The target is an Immunity protein 30 domain-containing protein from Micromonosporaceae: METLLDLARTLASDQFGEQGLAEVRNIEQEFVEVVTFAPADEIVAVLHTVIDENWIGLPVWARNLAYRIACLQRPDDVALLREAATDLRNFGPDWNDIASAMKERAESLEKNQD

The starting binder is an antibody Fv: VH: QVQLQESGPGLVKPSETLSLTCTVSGFMESKYLYHWVRQAPGKGLEWLGVIIVRGPPIYNTPFTSRLTISVDTSKNQFSLKLSSVTAADTAVYYCARGYKNVIEHWGQGTLVTVSS VL: EIVLTQSPDFQSVTPKEKVTITCRASQSISTKLHWYQQKPDQSPKLLIKHASTLVSGIPSRFSGSGSGTDFTLTINSLEAEDAATYYCQQSAEVPATFGQGTKLEIK

The predicted pose of the binder on its target:
């Protein structure tokens, strides 16, 4: 079984045309299975590693899934919510509704925690 | 060593669309990031956005409503379109290539003046 | 976004002297800081990547140091051809941002 990091790196590499189509579908399915059950700390560490290697290599759907699963595990983590919102907004307006919801939750938490 | 060359109109009227093309020598490889950066006369450098060959672009947030970056791999080109321009968009526009998030190679730049 | 503040904005320098330019980031960026030289009417040229790695083909009189928030570009024995504007740039997060620049002139 490959690690979440190995799968994320392969997905980022696959956007660069290094894999065949059938292999891509298997890797996407494995990523979804592994990230769904991964602890938030691991998900965040993997996201930081892969994005630091290439800002846009990891596909938007994979980034969105990973951030949402981590945020579900850490629903009161203001820094994570803001990070996730910023990342999605950088991909243009199709993601603005999701990004805005994460930002609004972060702002609400900051206001209540003061 | 890679060479990048910007081309396009040097004069654009206000409210119109600024359109530039960057031609990359050799083959646009999928491991590289392709950037647009601009520099207003006498000012510093402003990053506009980046694209990879097969993925969507990422834009600097203030530009997301006006800016489109696209790629044409068959011509080894990537392009910038900036709509609804004003005098504030007058700048030298650079295309550039990066590796592992480091911008390594720059084109010569092209001045675009926004004027009536 | 990460703001990079360079110091000084301008410096008039004598050839063969040591020049130090600083760049301060508004938050920690580890070593994800790069230095560019821009001569008049030219495009930027990468000098130093990852805070301290000298790019192939760049003269050894250039060096970089620092991590976290404080970074330094050093020119150990300034030459006349080094008259240019110098920019730091961070790659720690999108958007990439540049410092405001440091212009070096020869006395």
């Amino acid at each position: 079984m490959e690690t979440l990091l190995d799968l994320a790196r392969t997905l980022a590499s696959d956007q660069f045309g290094e894999q065949g189509l059938a292999e891509v579908r298997n890797i996407e399915q494995e990523f979804v299975e592994v990230v769904t059950f991964a602890p938030a700390d691991e998900i965040v560490a993997v996201l930081h590693t892969v994005i630091d290697e290439n800002w846009i290599g990891l596909p938007v759907w994979a980034r969105n899934l990973a951030y949402r699963i981590a945020c579900l595990q850490r629903p009161d983590d203001v820094a994570l919510l803001r990070e996730a919102a910023t990342d999605l907004r950088n991909f243009g307006p199709d993601w603005n509704d999701i990004a805005s919801a994460m930002k609004e939750r972060a702002e609400s938490l900051e206001k209540n925690q003061d | 060593q890679v060479q990048l060359q910007e081309s396009g109109p040097g004069l654009v009227k206000p409210s119109e669309t600024l359109s530039l093309t960057c031609t990359v020598s050799g083959f646009m490889e999928s491991k590289y990031l392709y950037h647009w950066v601009r520099q207003a006369p006498g000012k510093g450098l402003e990053w506009l956005g980046v694209i990879i060959v097969r993925g969507p672009p990422i834009y600097n947030t203030p530009f997301t409503s006006r800016l489109t970056i696209s790629v044409d791999t068959s011509k080894n080109q990537f392009s910038l379109k900036l709509s609804s321009v004003t005098a504030a968009d007058t700048a030298v526009y650079y295309c550039a290539r990066g590796y592992k998030n480091v911008i390594e190679h720059w084109g010569q730049g092209t001045l675009v003046t926004v004027s009536s | 976004e990460i703001v990079l503040t360079q110091s000084p904005d301008f410096q008039s320098v004598t050839p063969k002297e040591k020049v130090t330019i600083t760049c301060r980031a508004s938050q920690s960026i580890s070593t994800k800081l790069h230095w560019y030289q821009q001569k008049p009417d030219q495009s930027p040229k990468l000098l130093i990547k990852h805070a301290s790695t000298l790019v192939s083909g760049i003269p050894s009189r250039f060096s970089g140091s620092g991590s976290g928030t404080d970074f330094t570009l050093t020119i150990n024995s300034l030459e006349a051809e080094d008259a240019a504007t110098y920019y730091c740039q961070q790659s720690a997060e999108v958007p990439a941002t540049f410092g405001q620049g440091t212009k070096l002139e020869i006395k």

The site centers on a target loop carrying W55 and I56, flanked by acidic D52, the stretch from D14 to F16, and N90 and F91. Both antibody chains surround W55, while the heavy chain covers I56. Numbering is sequential along each chain. All structures and outcomes here are computational predictions, untested by experiment. Each mutant is compared with the parent, the best design up to that point.

## Heavy-chain 52 and light-chain 32

Changing I to H at heavy-chain position 52 and K to Y at light-chain position 32 is predicted to destabilize the complex. In the parent, I52 lies against target Q15, F16 and I56, and K32 forms a salt bridge with target D52. The mutant cannot be placed reliably, so the cost could lie in either nonpolar packing or charge pairing.

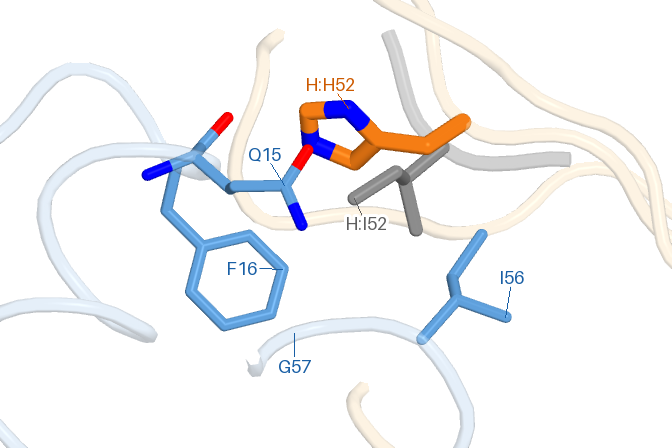
I to H at heavy-chain position 52, old side chain gray and new orange, with target Q15, F16 and I56 in blue. In every panel, a dashed line is a polar contact in that particular model; the description keeps to bonds found in a majority of the models.

## Heavy-chain 56

With P to Q at heavy-chain position 56, the antibody is predicted to bind more tightly. Proline in this CDR-H2 position meets only target F91, whereas glutamine also reaches I56 and V60, probably thanks to its length. Nearby, heavy-chain R54 gains a salt bridge to target D14. This mutant becomes the parent.

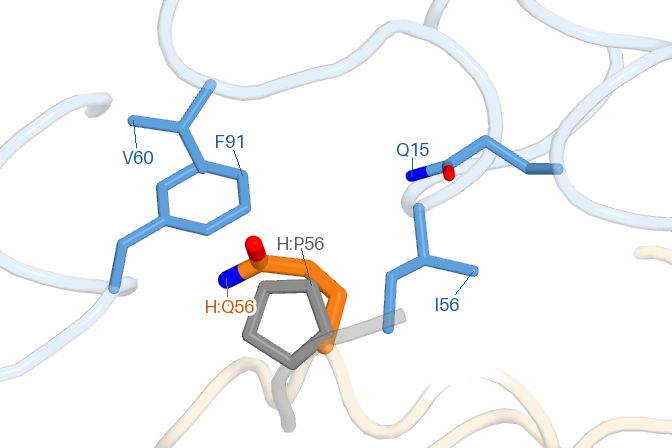
P to Q at heavy-chain position 56, with target I56, V60 and F91.

## Heavy-chain 31

The mutant with K to I at heavy-chain position 31 is expected to be a weaker binder. The CDR-H1 lysine only grazes target F16, and isoleucine finds no lasting partner. The cost may be indirect, since heavy-chain R54 loses its salt bridge to target D14.

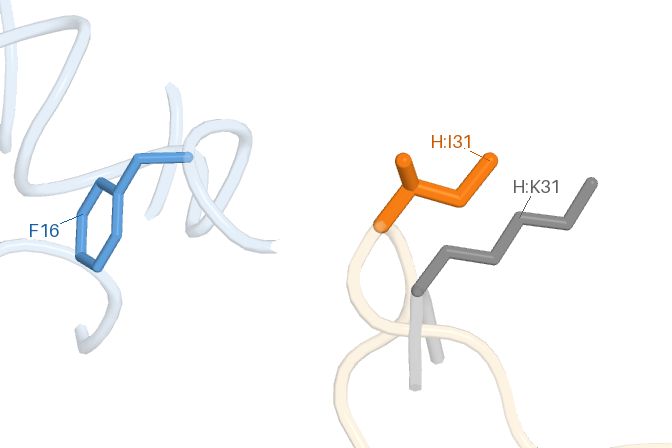
K to I at heavy-chain position 31, with target F16.

## Light-chain 30

S to R at light-chain position 30 is predicted to stabilize the complex. Serine makes no persistent contact, but arginine extends from CDR-L1 to form a salt bridge with target D52, also the partner of light-chain K32. A second positive charge appears to suit this acid, and the mutation is kept.

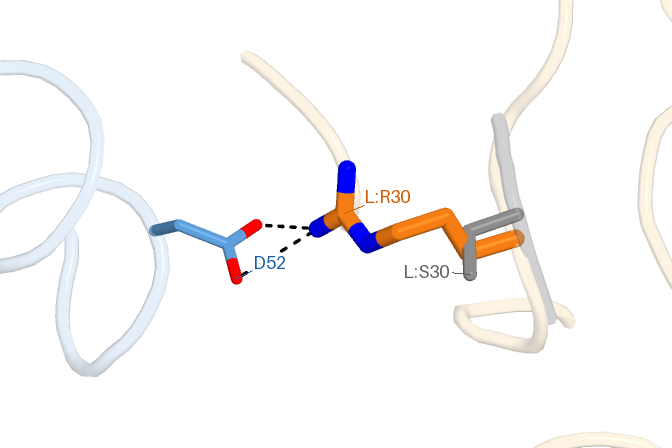
S to R at light-chain position 30, with target D52.

## Heavy-chain 50

After V to I at heavy-chain position 50, the Fv is predicted to bind more weakly. Valine brushes target I56, and isoleucine brushes both W55 and I56. The extra carbon may crowd the center of the interface, though these light contacts do not establish a cause.

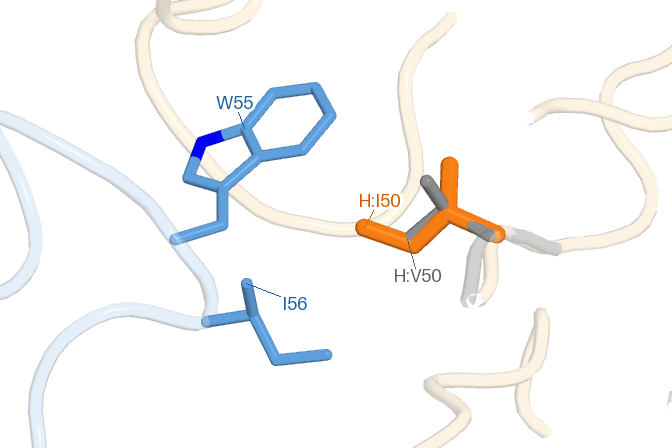
V to I at heavy-chain position 50, with target W55 and I56.

## Heavy-chain 57

P to R at heavy-chain position 57 leaves predicted binding about the same. Either residue only skims target I56, N90 and F91. New hydrogen bonds from neighboring CDR-H2 residues to the backbone of target G57 and L58 may offset contacts lost at Q15 and F16. The parent is retained.

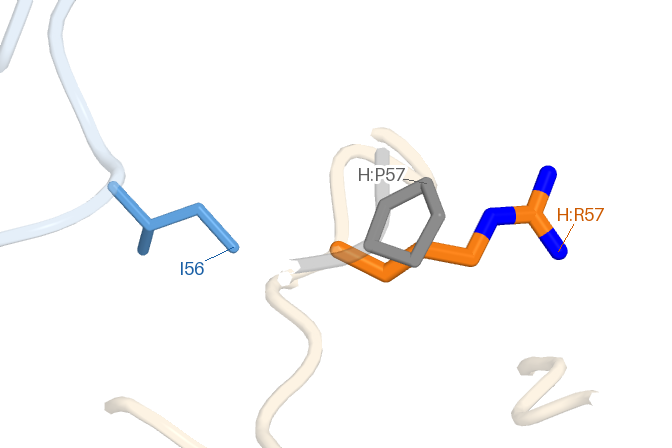
P to R at heavy-chain position 57, with target I56.

## Heavy-chain 33 and 59

Combining L to F at heavy-chain position 33 with Y to V at heavy-chain position 59 is predicted to destabilize the complex severely. L33 rests against target F16 and I56, while Y59 covers target F91 and G92 and shares a backbone hydrogen bond with N90. No dependable arrangement emerges for the mutant. Crowding at 33 and loss of the ring at 59 are both plausible causes.

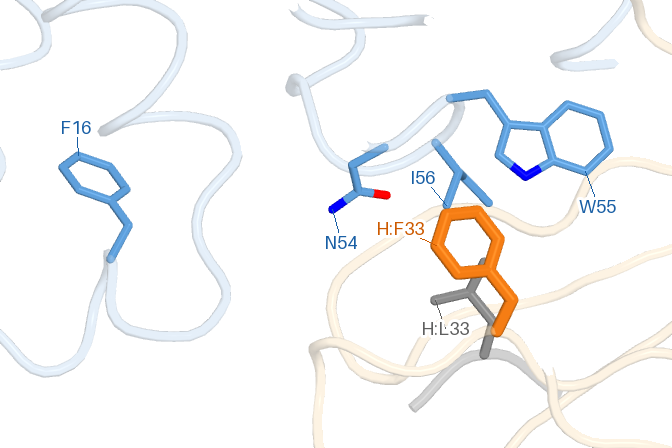
L to F at heavy-chain position 33, with target F16, N54, W55 and I56.

## Heavy-chain 56

A mutant carrying Q to N at heavy-chain position 56 is expected to be a much weaker binder. Glutamine sits against target I56 and F91, but asparagine hardly reaches I56, and several heavy-chain contacts with target Q15 and F16 disappear. Both side chains end in an amide, which suggests that reach is what matters.

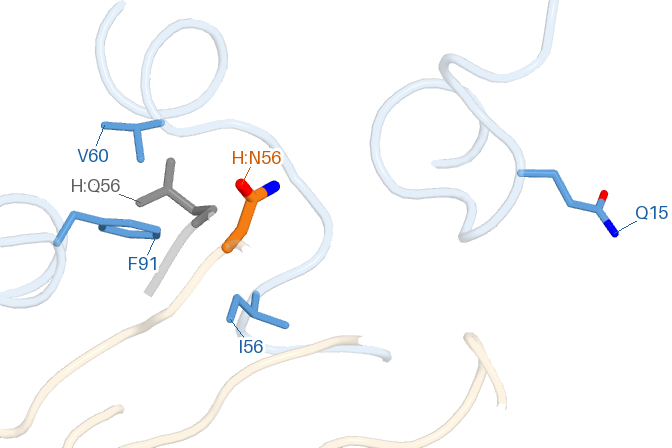
Q to N at heavy-chain position 56, with target I56, V60 and F91.

## Heavy-chain 101 and light-chain 30

With N to Q at heavy-chain position 101 and R to L at light-chain position 30, the antibody is predicted to bind more weakly. In CDR-H3, N101 hydrogen-bonds to the backbone of target D52 and W55. Glutamine keeps only the first bond and no longer touches target N54. Leucine, being uncharged, gives up the salt bridge to D52. Either loss could be responsible.

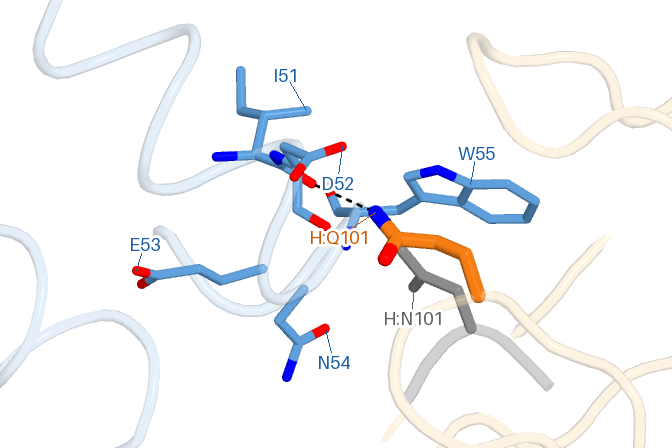
N to Q at heavy-chain position 101, with target D52, N54 and W55.

## Heavy-chain 30

Predicted binding is essentially unchanged by S to K at heavy-chain position 30. Serine hydrogen-bonds to the backbone of target F16, whereas lysine leans against that residue. The exchange seems roughly even, and serine stays.

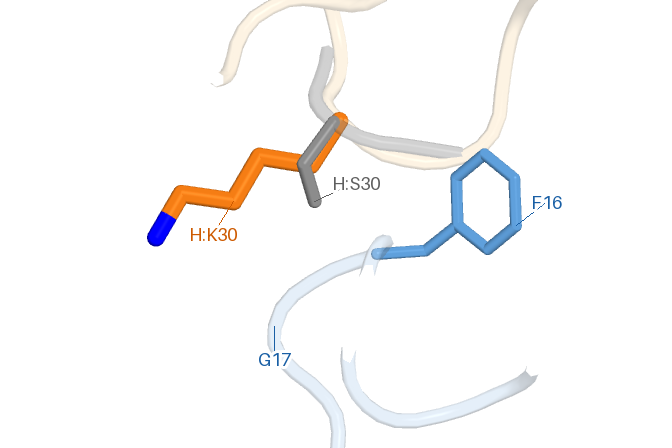
S to K at heavy-chain position 30, with target F16 and G17.

## Heavy-chain 30 and 52

S to F at heavy-chain position 30, together with I to M at heavy-chain position 52, is expected to give a far weaker binder. Phenylalanine loses the hydrogen bond to target F16 and scarcely meets D14. Methionine holds target I56 but releases Q15 and F16, and heavy-chain R54 loses its salt bridge to target D14. This whole flank seems to loosen, though neither mutation can be singled out.

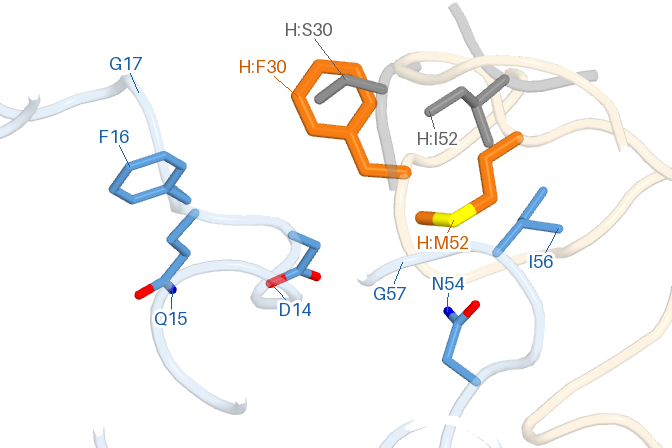
S to F at heavy-chain position 30 and I to M at 52, with target D14, Q15, F16 and I56.

## Heavy-chain 59

Y to I at heavy-chain position 59 is predicted to destabilize the complex greatly. Contact with target F91 and G92 vanishes, and the backbone hydrogen bond with N90 gives way to a faint touch. The tyrosine ring may position the backbone for that bond in a way that β-branched residues cannot, which also fits the earlier valine mutant.

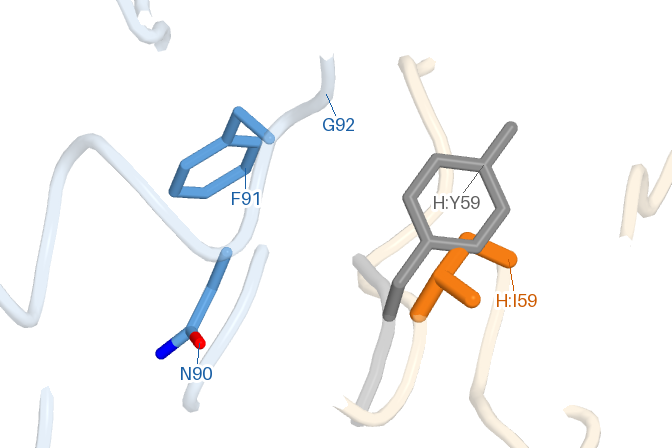
Y to I at heavy-chain position 59, with target N90, F91 and G92.

## Heavy-chain 30 and light-chain 32

The mutant pairing S to I at heavy-chain position 30 with K to R at light-chain position 32 is predicted to bind more weakly. Isoleucine trades the hydrogen bond to target F16 for contact with D14 and G17, while arginine preserves the salt bridge to target D52. Lysine at heavy-chain 30 loses the same bond without penalty, so the cause remains unclear.

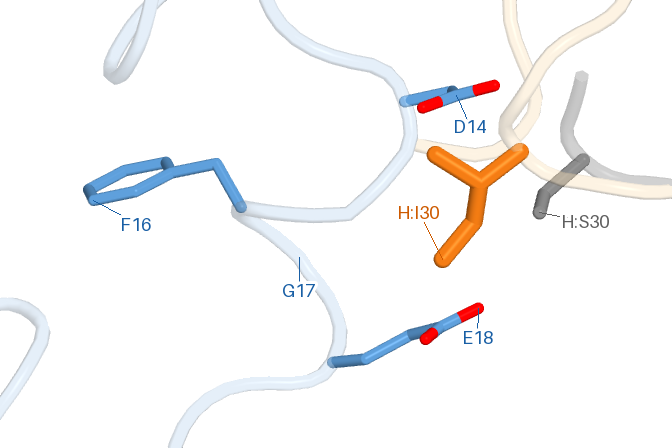
S to I at heavy-chain position 30, with target D14, F16 and G17.

## Heavy-chain 52

I to Y at heavy-chain position 52 is expected to make a much weaker binder. Isoleucine fits against target Q15, F16 and I56, but the tyrosine mutant has no trustworthy binding geometry. The space may favor a compact aliphatic side chain, consistent with the histidine and methionine double mutants.

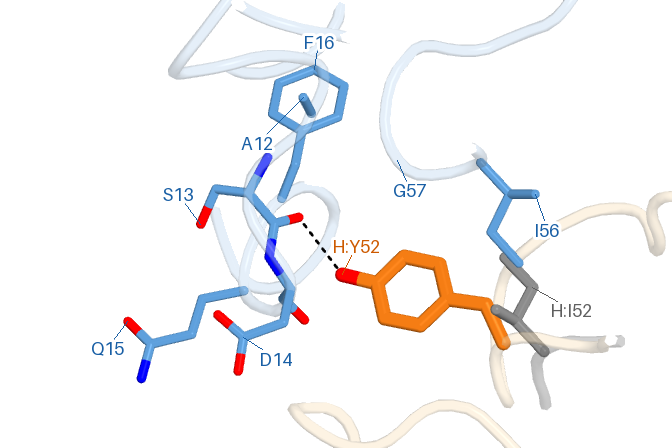
I to Y at heavy-chain position 52, with target Q15, F16 and I56.

## Heavy-chain 33

Changing L to Q at heavy-chain position 33 is predicted to stabilize the complex. Leucine's nonpolar contacts with target F16 and I56 are replaced by a hydrogen bond to N54. Other CDR-H1 contacts shift toward target D14, and heavy-chain I52 lets go of target Q15 and F16. A matched polar partner for N54 apparently outweighs the lost packing. The mutation is carried forward.

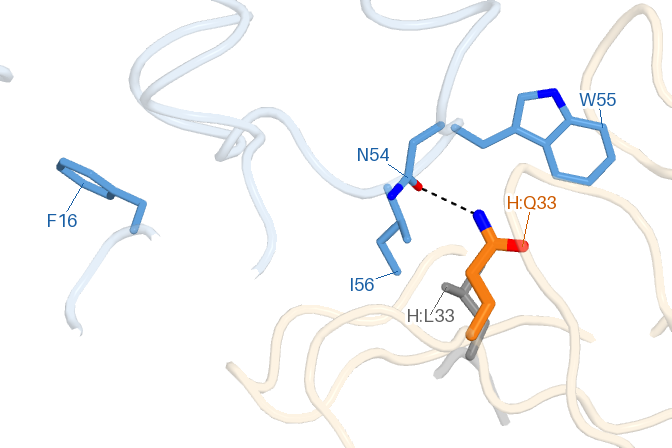
L to Q at heavy-chain position 33, with target F16, N54 and I56.

## Heavy-chain 57

In the new parent, P to R at heavy-chain position 57 again makes little difference to predicted binding. Both residues remain at the fringe of target I56, N90 and F91. Heavy-chain Q56 gains hydrogen bonds to the backbone of target I56 and L58, while other heavy-chain contacts with target D14 and G92 are lost. Arginine is not adopted.

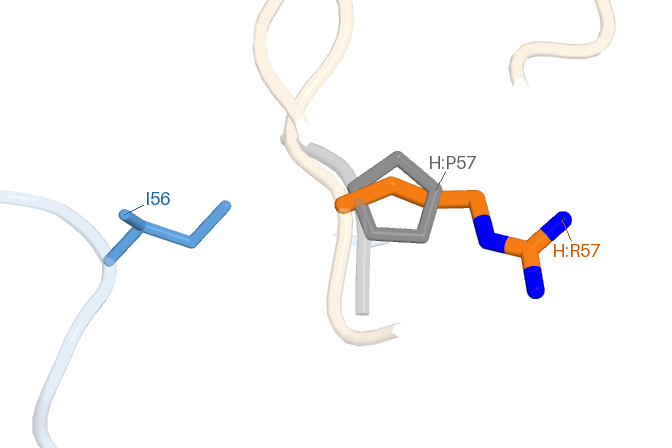
P to R at heavy-chain position 57, with target I56.

## Heavy-chain 57 and 58

With P to S at heavy-chain position 57 and I to M at heavy-chain position 58, the mutant is expected to be a stronger binder. Serine stays as peripheral as proline, and methionine covers target W55, I56, N90 and F91 just as isoleucine does. Heavy-chain Q56 gains contact with target P59 and hydrogen bonds to the backbone of I56 and L58, although the preceding mutant has those bonds without net benefit. Greater flexibility may let CDR-H2 settle better, but the two contributions cannot be separated. Both mutations are kept.

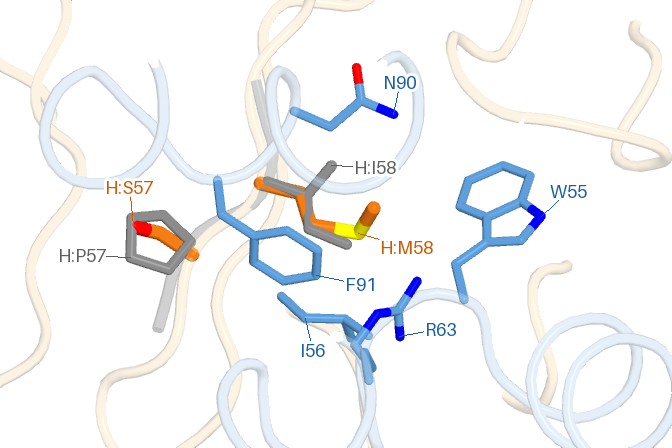
P to S at heavy-chain position 57 and I to M at 58, with target W55, I56, N90 and F91.

## The resulting interface

The best design of the series carries heavy-chain Q33, Q56, S57 and M58 and light-chain R30, and is predicted to bind far more tightly than the starting Fv: VH: QVQLQESGPGLVKPSETLSLTCTVSGFMESKYQYHWVRQAPGKGLEWLGVIIVRGQSMYNTPFTSRLTISVDTSKNQFSLKLSSVTAADTAVYYCARGYKNVIEHWGQGTLVTVSS VL: EIVLTQSPDFQSVTPKEKVTITCRASQSIRTKLHWYQQKPDQSPKLLIKHASTLVSGIPSRFSGSGSGTDFTLTINSLEAEDAATYYCQQSAEVPATFGQGTKLEIK

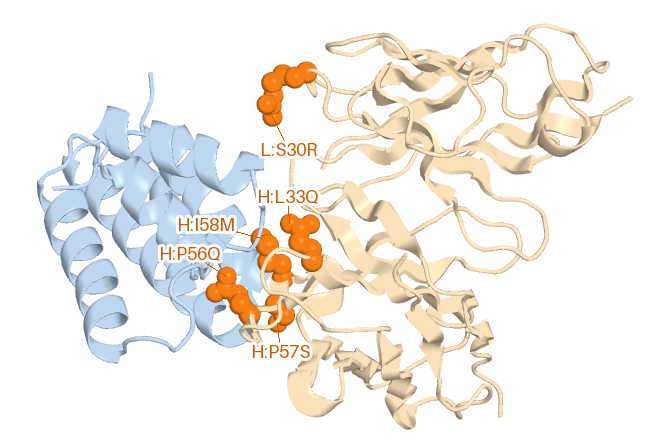
The final complex, target pale blue and binder pale orange, with side chains that differ from the start as orange spheres.

The predictions favor a largely nonpolar enclosure for target W55 and I56, built from heavy-chain W47, V50, I52 and M58 and light-chain S91, V94 and A96. Around it, they favor amides of suitable length: heavy-chain Q33 for target N54, heavy-chain N101 for the backbone of target D52 and W55, and heavy-chain Q56 for target F91 and the backbone from I56 to V60. Aromatic heavy-chain Y59 suits target N90 to G92, and positive charges at light-chain 30 and 32 suit target D52.

Heavy-chain 57 tolerates some variety, and heavy-chain 30 accepts lysine. The changes to avoid, according to the predictions, are extra bulk at heavy-chain 50 or 52, a shorter side chain at 56, isoleucine at 31 and a β-branched replacement for the ring at 59. Hydrophobic residues at heavy-chain 30 and removal of either charge facing target D52 also look unfavorable, though that evidence comes only from double mutants.